The target is a glutaredoxin domain-containing protein from Gammaproteobacteria.

Target sequence: MSIIRFILGRIILILNQLTLPKPVARTAEQQIQINQLTQQLSLYEMLACPYCVKVRREFFRLGLNITTVDVKKNPAEMDRLVQHGGKFQVPCLKIVAQDDTIWLYESEQIIQHVHALLET

Starting nanobody, numbered sequentially along the chain: QVQLQESGGGLVQPGGSLRLSCAASGSIANVRVMGWYRQAPGKQREPVAISSRRRTTSYAEPVKGRFTISRDNAQNKVYLQMNSLKPEDTAVYYCWLLDEDTPEYSWGQGTQVTVSS

All structures and binding changes described here were predicted by a computational model, not measured.

## Trial 1: Glu104

Arginine in place of Glu104, in the binder's CDR3 loop, was predicted to be harmless but brought no gain. The glutamate had only grazed the target's Gln40, and the arginine brushed both Gln40 and Gln98. Such light contact probably explains why reversing the charge mattered so little. The swap was not kept.

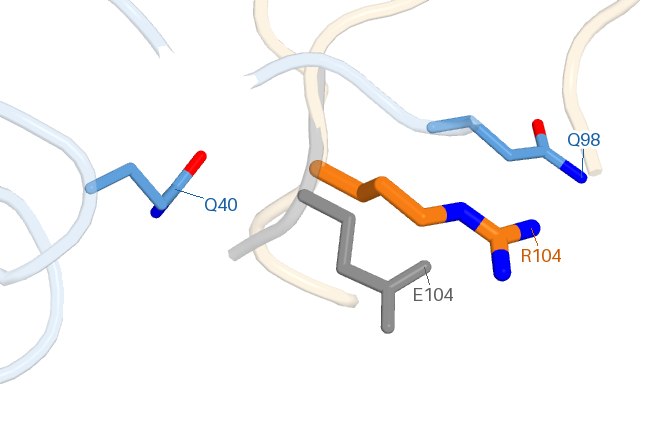
Arginine (orange) in place of Glu104 (gray), with target residues Gln40 and Gln98 in blue. Dashes in these pictures mark polar contacts in a single prediction; the description keeps to bonds found in a majority of the models.

## Trial 2: Tyr105

With glycine in place of Tyr105, also in CDR3, the predicted effect was strongly negative. The tyrosine had nestled against the target's Gln40, Leu41, Ile95, Ala97 and His113, and hydrogen-bonded to that histidine. Glycine has no side chain to fill this space, which may be why the variant could not be placed reliably on the target. Tyrosine stayed.

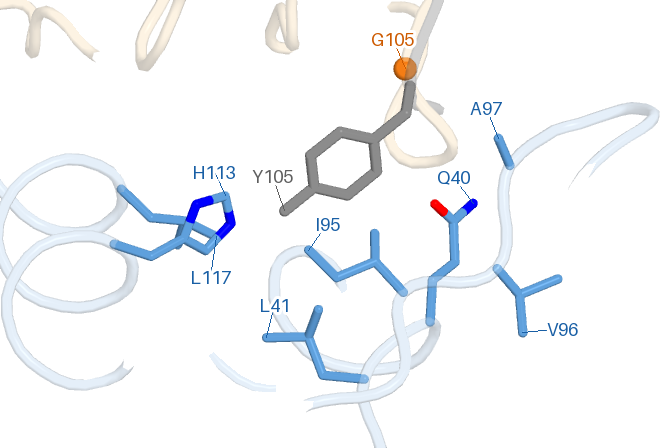
Glycine in place of Tyr105, overlaid on the earlier pose, with target residues including Leu41, Ile95 and His113.

## Trial 3: Arg32 and Ser52

Tryptophan in place of Arg32 in CDR1, together with lysine in place of Ser52 in CDR2, was predicted to be very harmful. Arg32 had rested on the target's Leu37 and hydrogen-bonded to the backbone of Leu117. Ser52 had sat against the target's Ala116 and Glu119, with a hydrogen bond to the latter. No dependable pose emerged, and neither swap could be blamed alone. Both were dropped.

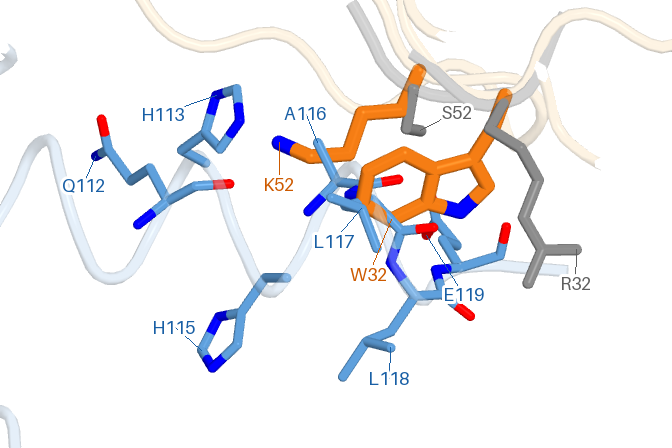
Tryptophan in place of Arg32 and lysine in place of Ser52, overlaid on the earlier pose, with target residues including Ala116, Leu117 and Glu119.

## Trial 4: Val33

Serine in place of Val33, in CDR1, had a large negative predicted effect. Valine had covered Ala116 and Leu117, a nonpolar patch on a target helix. The variant's pose was uncertain, but a small polar serine would likely be a poor partner for that patch. Valine was retained.

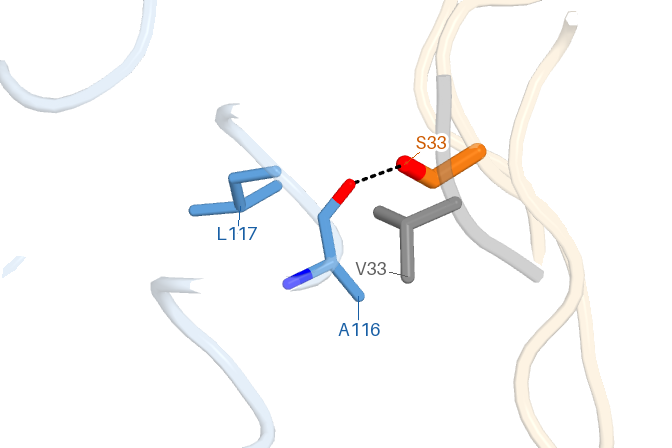
Serine in place of Val33, with the target's Ala116 and Leu117.

## Trial 5: Arg32

Leucine in place of Arg32 was predicted to be highly harmful, and was discarded. No convincing arrangement of the complex was found. Leucine could in principle supply nonpolar contact with the target's Leu37, but its side chain cannot donate a hydrogen bond. This suggested that arginine's bond to the target backbone at Leu117 mattered.

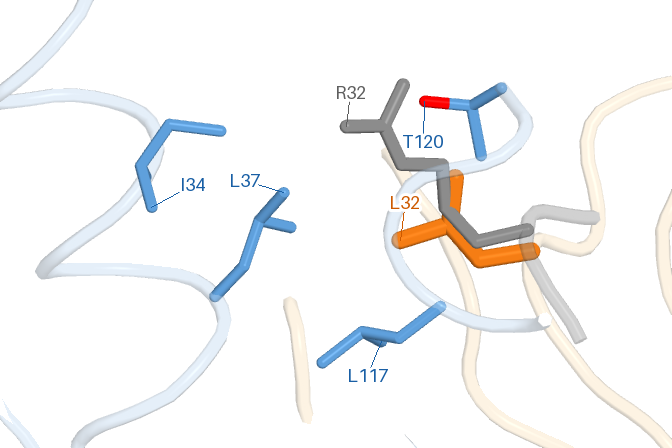
Leucine in place of Arg32, with the target's Ile34, Leu37, Leu117 and Thr120.

## Trial 6: Ser52 and Ser58

For threonine in place of Ser52 and tyrosine in place of Ser58, both in CDR2, the predicted effect was positive. Thr52 stayed against the target's Ala116 and Glu119 but lost serine's hydrogen bond. Tyr58 likewise gave up a hydrogen bond to the target's Gln112, while still lying against it and now reaching Ala116.

Elsewhere, the binder's Gln44 met the target's own Tyr105, while Ile50 lost contact with target His113 and Thr56 lost its hydrogen bond to target Glu119. Broader coverage of the helix may have outweighed the lost bonds, since exposed polar groups can bond to water instead. Neither swap was tested alone, and the pair became part of the best design so far.

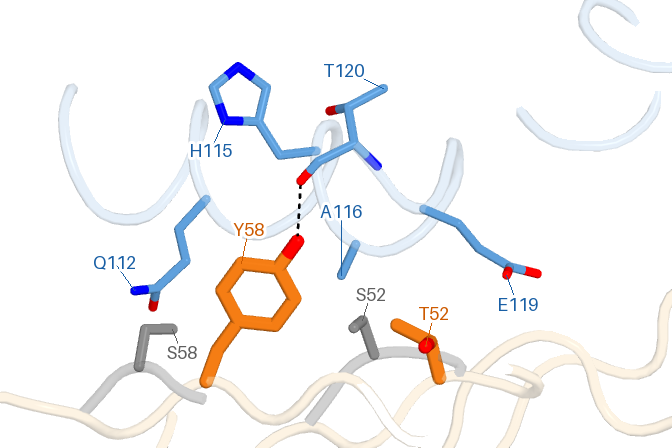
Threonine in place of Ser52 and tyrosine in place of Ser58, with target residues including Gln112, Ala116 and Glu119.

## Trial 7: Arg32

The predicted effect of tyrosine in place of Arg32 was sharply negative. The variant had no trustworthy pose. Tyrosine can donate a hydrogen bond, but its rigid ring probably could not follow arginine's flexible path past the target's Leu37 to the Leu117 backbone. Arginine remained.

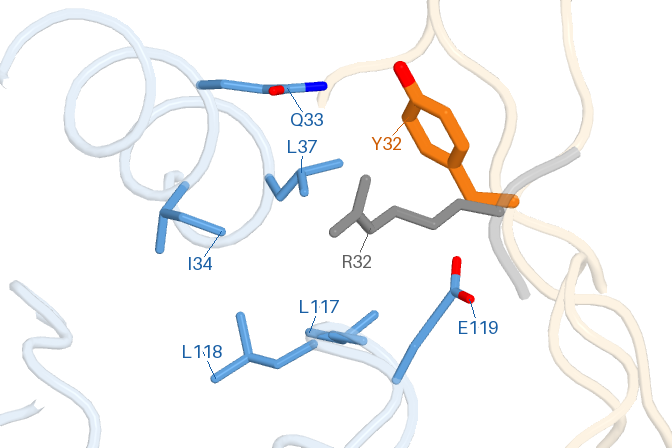
Tyrosine in place of Arg32, overlaid on the earlier pose, with target residues including Leu37 and Leu117.

## Trial 8: Leu98

Phenylalanine in place of Leu98, in CDR3, was predicted to be helpful. Leucine had only skimmed the target's Leu37 and Leu117, whereas the larger ring settled against both. Some contacts faded: binder Gln44 with target Tyr105, binder Pro103 with target Gln36, and a hydrogen bond from binder Glu100 to target Gln33. Better filling of the hydrophobic patch apparently more than compensated, and Phe98 was carried forward.

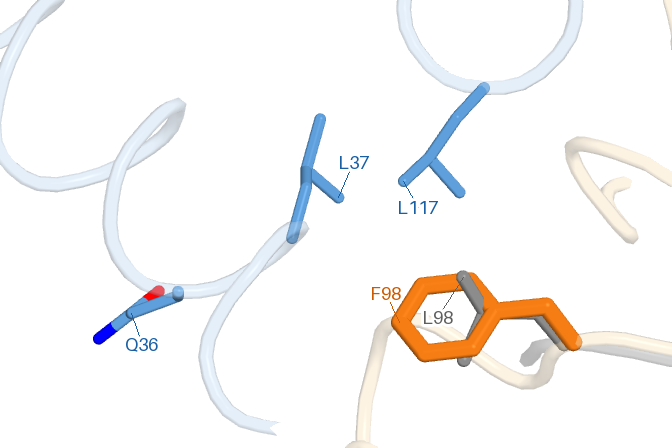
Phenylalanine in place of Leu98, with the target's Gln36, Leu37 and Leu117.

## Trial 9: Val31

With lysine in place of Val31, in CDR1, the predicted effect was neutral. Neither residue made lasting contact with the target, which likely left room for the added charge. Neighbouring Arg32 stopped leaning on the target's Leu117, at no evident cost. The best design so far kept its valine.

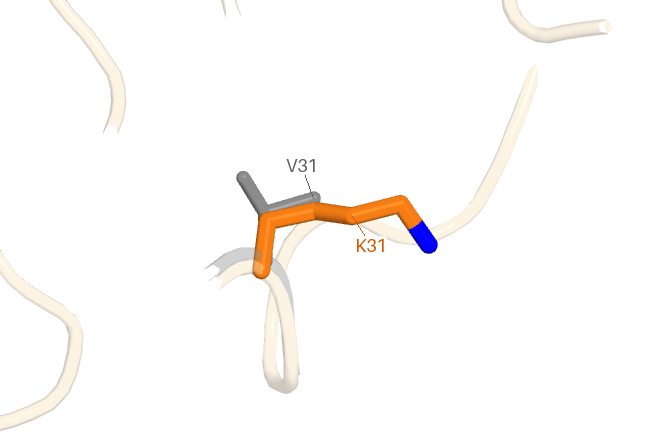
Lysine in place of Val31, with no target residue close enough to be drawn.

## Trial 10: Tyr58 and Tyr105

Combining valine in place of Tyr58 with proline in place of Tyr105 was predicted to be severely harmful. One swap removed the ring lying on the target's Gln112 and Ala116, and the other removed the ring bonded to its His113. Proline also constrains the backbone and may have distorted CDR3. The pose was unresolved, as was each swap's share of the damage, and neither was kept.

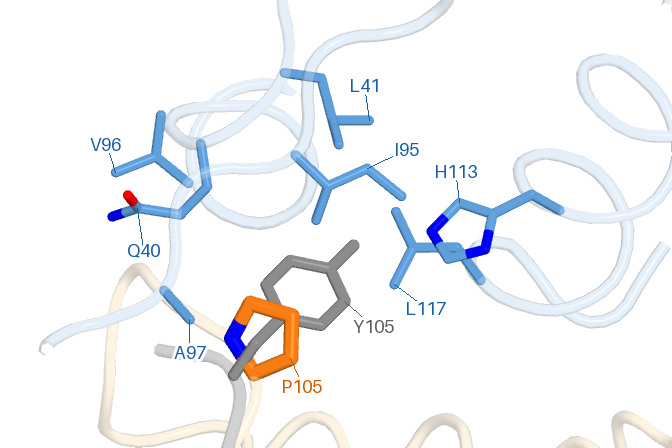
Proline in place of Tyr105, overlaid on the earlier pose, with target residues including Gln40, Ile95 and His113.

## Trial 11: Arg32 and Ile50

Methionine in place of Arg32, paired with tryptophan in place of Ile50 in CDR2, had a strongly negative predicted effect. Met32 lay against the target's Glu119 and Thr120, abandoning arginine's contacts with Leu37 and Leu117, including the backbone hydrogen bond. Trp50 extended isoleucine's contact with target Ala116 to Gln112 and His113.

The binder's Gln44 and Pro103 regained the contacts lost in trial 8, but Arg54 lost a salt bridge to target Glu119, and Tyr58 came off target Ala116. Losing arginine was a plausible cause given the earlier trials, though crowding by tryptophan could have contributed. Both swaps were set aside.

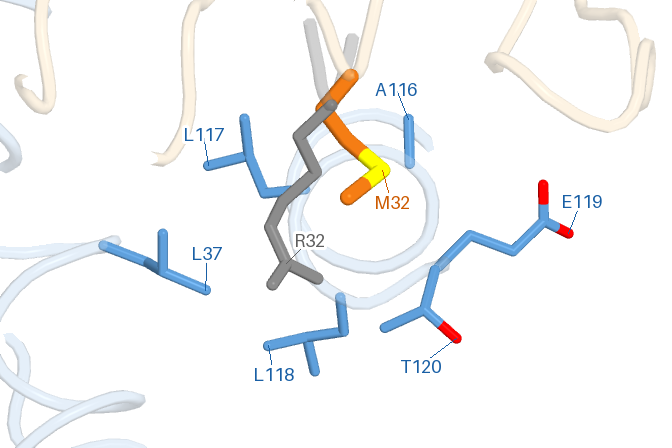
Methionine in place of Arg32, with target residues including Leu37, Leu117, Glu119 and Thr120.

## Trial 12: Ala29

Serine in place of Ala29, in CDR1, was predicted to be helpful, and joined the best design so far. Neither residue touched the target consistently. Elsewhere, the binder's Gln44 gained contact with target Gly86, and Arg54 lost its salt bridge to target Glu119. These contacts did not explain the gain.

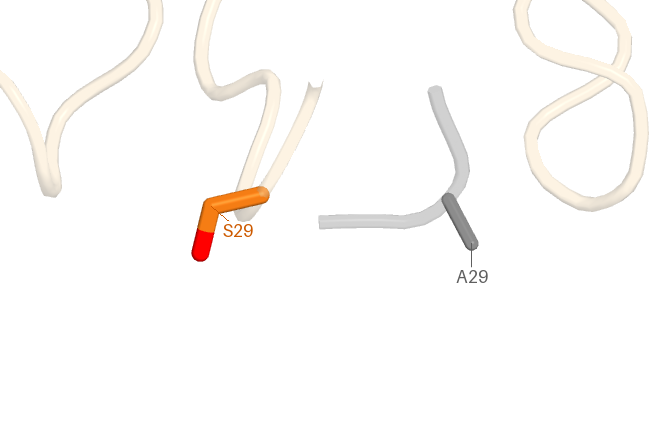
Serine in place of Ala29, with the old binder overlaid on the new pose and no target residue near enough to show.

## Trial 13: Val33

Tyrosine in place of Val33 was predicted to be very harmful, and was rejected. The binder could no longer be positioned with confidence. Tyrosine was probably too bulky for valine's spot against the target's Ala116 and Leu117. Taken with the serine result, this pointed to a site suited to a compact, nonpolar side chain.

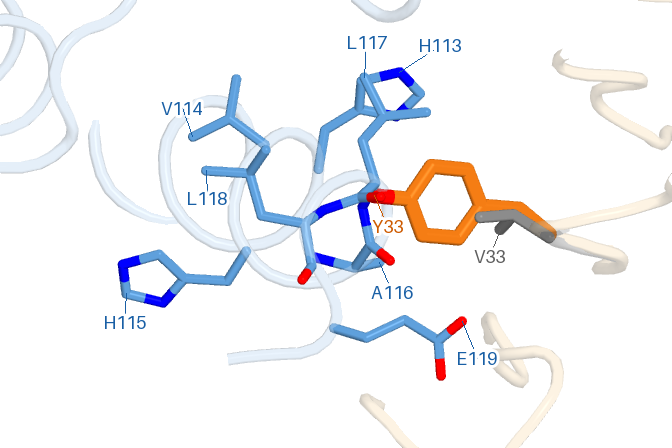
Tyrosine in place of Val33, overlaid on the earlier pose, with the target's His113 through Glu119.

## Trial 14: Phe98 and Ser106

With leucine in place of Phe98 and arginine in place of Ser106, both in CDR3, the predicted effect was negative. Arg106 hydrogen-bonded to the target's Gln98, which serine had only brushed, but the restored leucine again hardly reached the target's Leu37 and Leu117.

The binder's Pro103 gained contact with target Leu37, while Arg32 eased off target Leu117 and Arg54 lost a backbone hydrogen bond to target Glu119. Trial 8 made the missing phenylalanine the likelier cause, although Arg106 was never tested alone. Neither swap was adopted.

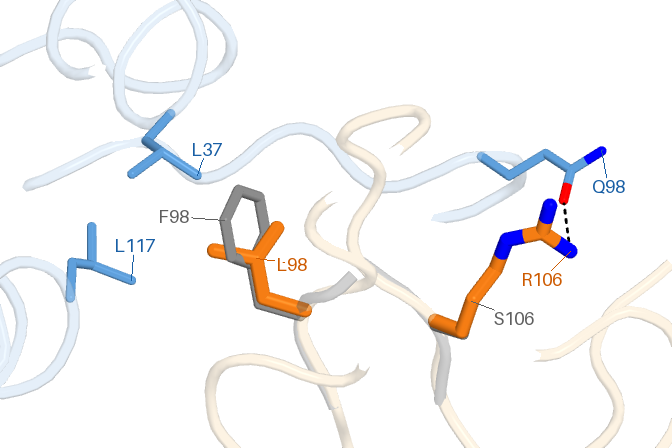
Leucine in place of Phe98 and arginine in place of Ser106, with the target's Leu37, Gln98 and Leu117.

## Trial 15: Tyr105

Leucine in place of Tyr105 had a large negative predicted effect. In the best design so far, the tyrosine held its original contacts plus a backbone-to-backbone hydrogen bond with the target's Gln98. The leucine variant gave no reliable pose, suggesting that hydrophobic character alone could not replace tyrosine's ring and hydroxyl. The swap was dropped.

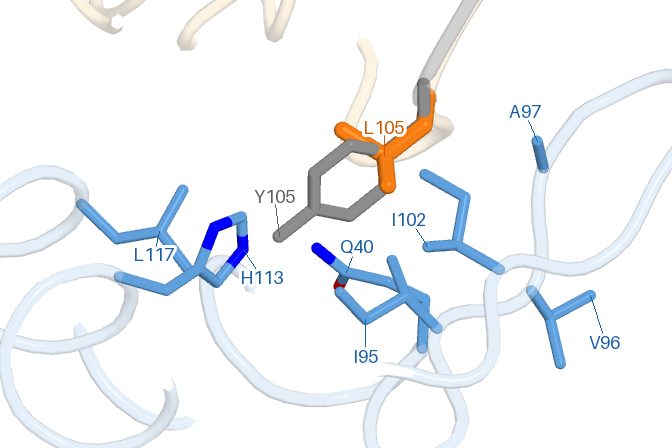
Leucine in place of Tyr105, with target residues including Gln40, Ile95, Ala97 and His113.

## Trial 16: Asp101 and Glu104

Threonine in place of Asp101 and arginine in place of Glu104 were together predicted to be harmless, with no benefit. Binder position 101 had no steady partner before or after. Arg104 lay more fully against the target's Gln98 than glutamate had, while Arg32 ceased to rest on target Leu117. These CDR3 acids seemed dispensable, but the best design so far stayed unchanged.

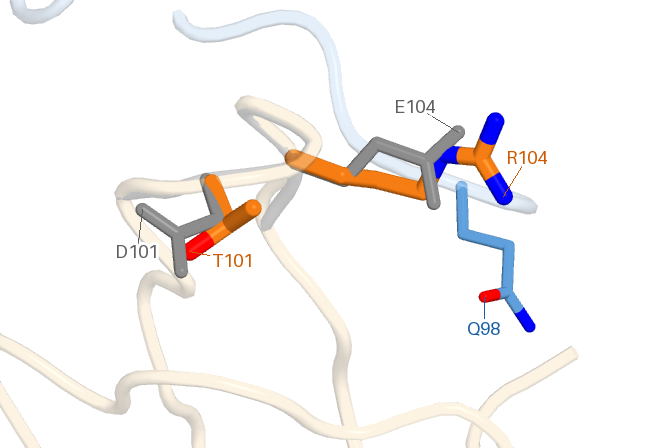
Threonine in place of Asp101 and arginine in place of Glu104, with the target's Gln98.

## Trial 17: Tyr105

For phenylalanine in place of Tyr105, the predicted effect was strongly negative. The ring still met the target's Gln40, Leu41, Ile95 and Ala97, and the backbone bond to Gln98 survived. However, it lost both its packing and its hydrogen bond with target His113, and touched Leu117 instead.

The binder's Gln44 also shifted from the target's Gly86 and Lys87 to the target's Tyr105, Trp107 reached target Ala97, and Arg32 lost its packing against target Leu117. Because phenylalanine lacks only tyrosine's hydroxyl, the bond to His113 looked important for seating the binder. Tyrosine was retained.

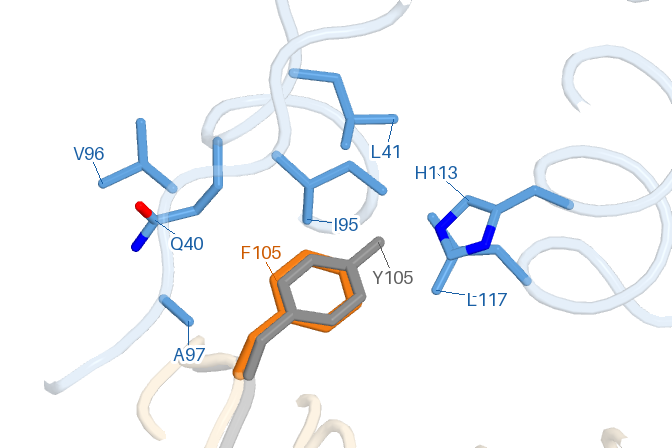
Phenylalanine in place of Tyr105, with target residues including Ile95, His113 and Leu117.

## What this target wants

The best design overall came from trial 12. It carried serine in place of Ala29, threonine in place of Ser52, tyrosine in place of Ser58 and phenylalanine in place of Leu98. Relative to the start, the predicted effect was strongly positive, and the interface was modelled with confidence.

Final sequence: QVQLQESGGGLVQPGGSLRLSCAASGSISNVRVMGWYRQAPGKQREPVAISTRRRTTYYAEPVKGRFTISRDNAQNKVYLQMNSLKPEDTAVYYCWLFDEDTPEYSWGQGTQVTVSS

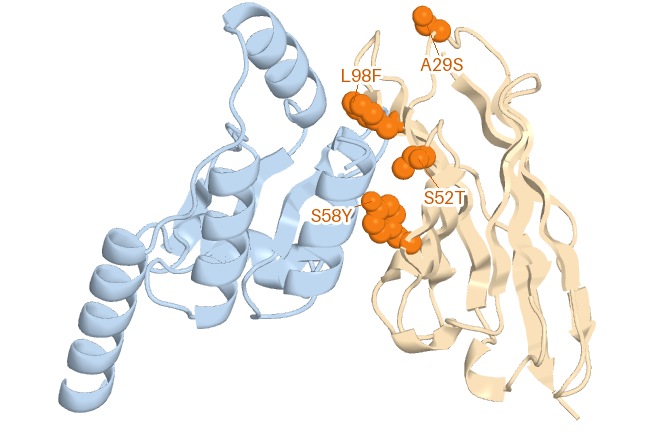
The final complex, with the target in pale blue, the binder in pale orange and the side chains that differ from the start as orange spheres.

The predictions favored keeping tyrosine at binder position 105, with its hydroxyl bonded to target His113, and arginine at 32, reaching the target backbone at Leu117. Over the target's nonpolar Leu37, Ala116 and Leu117, they favored well-sized hydrophobic side chains: a compact valine at 33 and a larger phenylalanine at 98.

Thr52 and Tyr58 were favored as a pair along the target's Gln112 to Glu119 stretch, and Ser29 for reasons that remained unclear. The binder's Tyr37, Arg45, Pro47 and Trp96 also lined the interface but went untested.

The predictions argued against replacing the binder's Tyr105 or Arg32, even with a close relative such as phenylalanine at 105, and against making position 33 polar or bulky or shrinking 98. The charge changes tried at binder positions 31, 101 and 104 were tolerated but offered no predicted gain.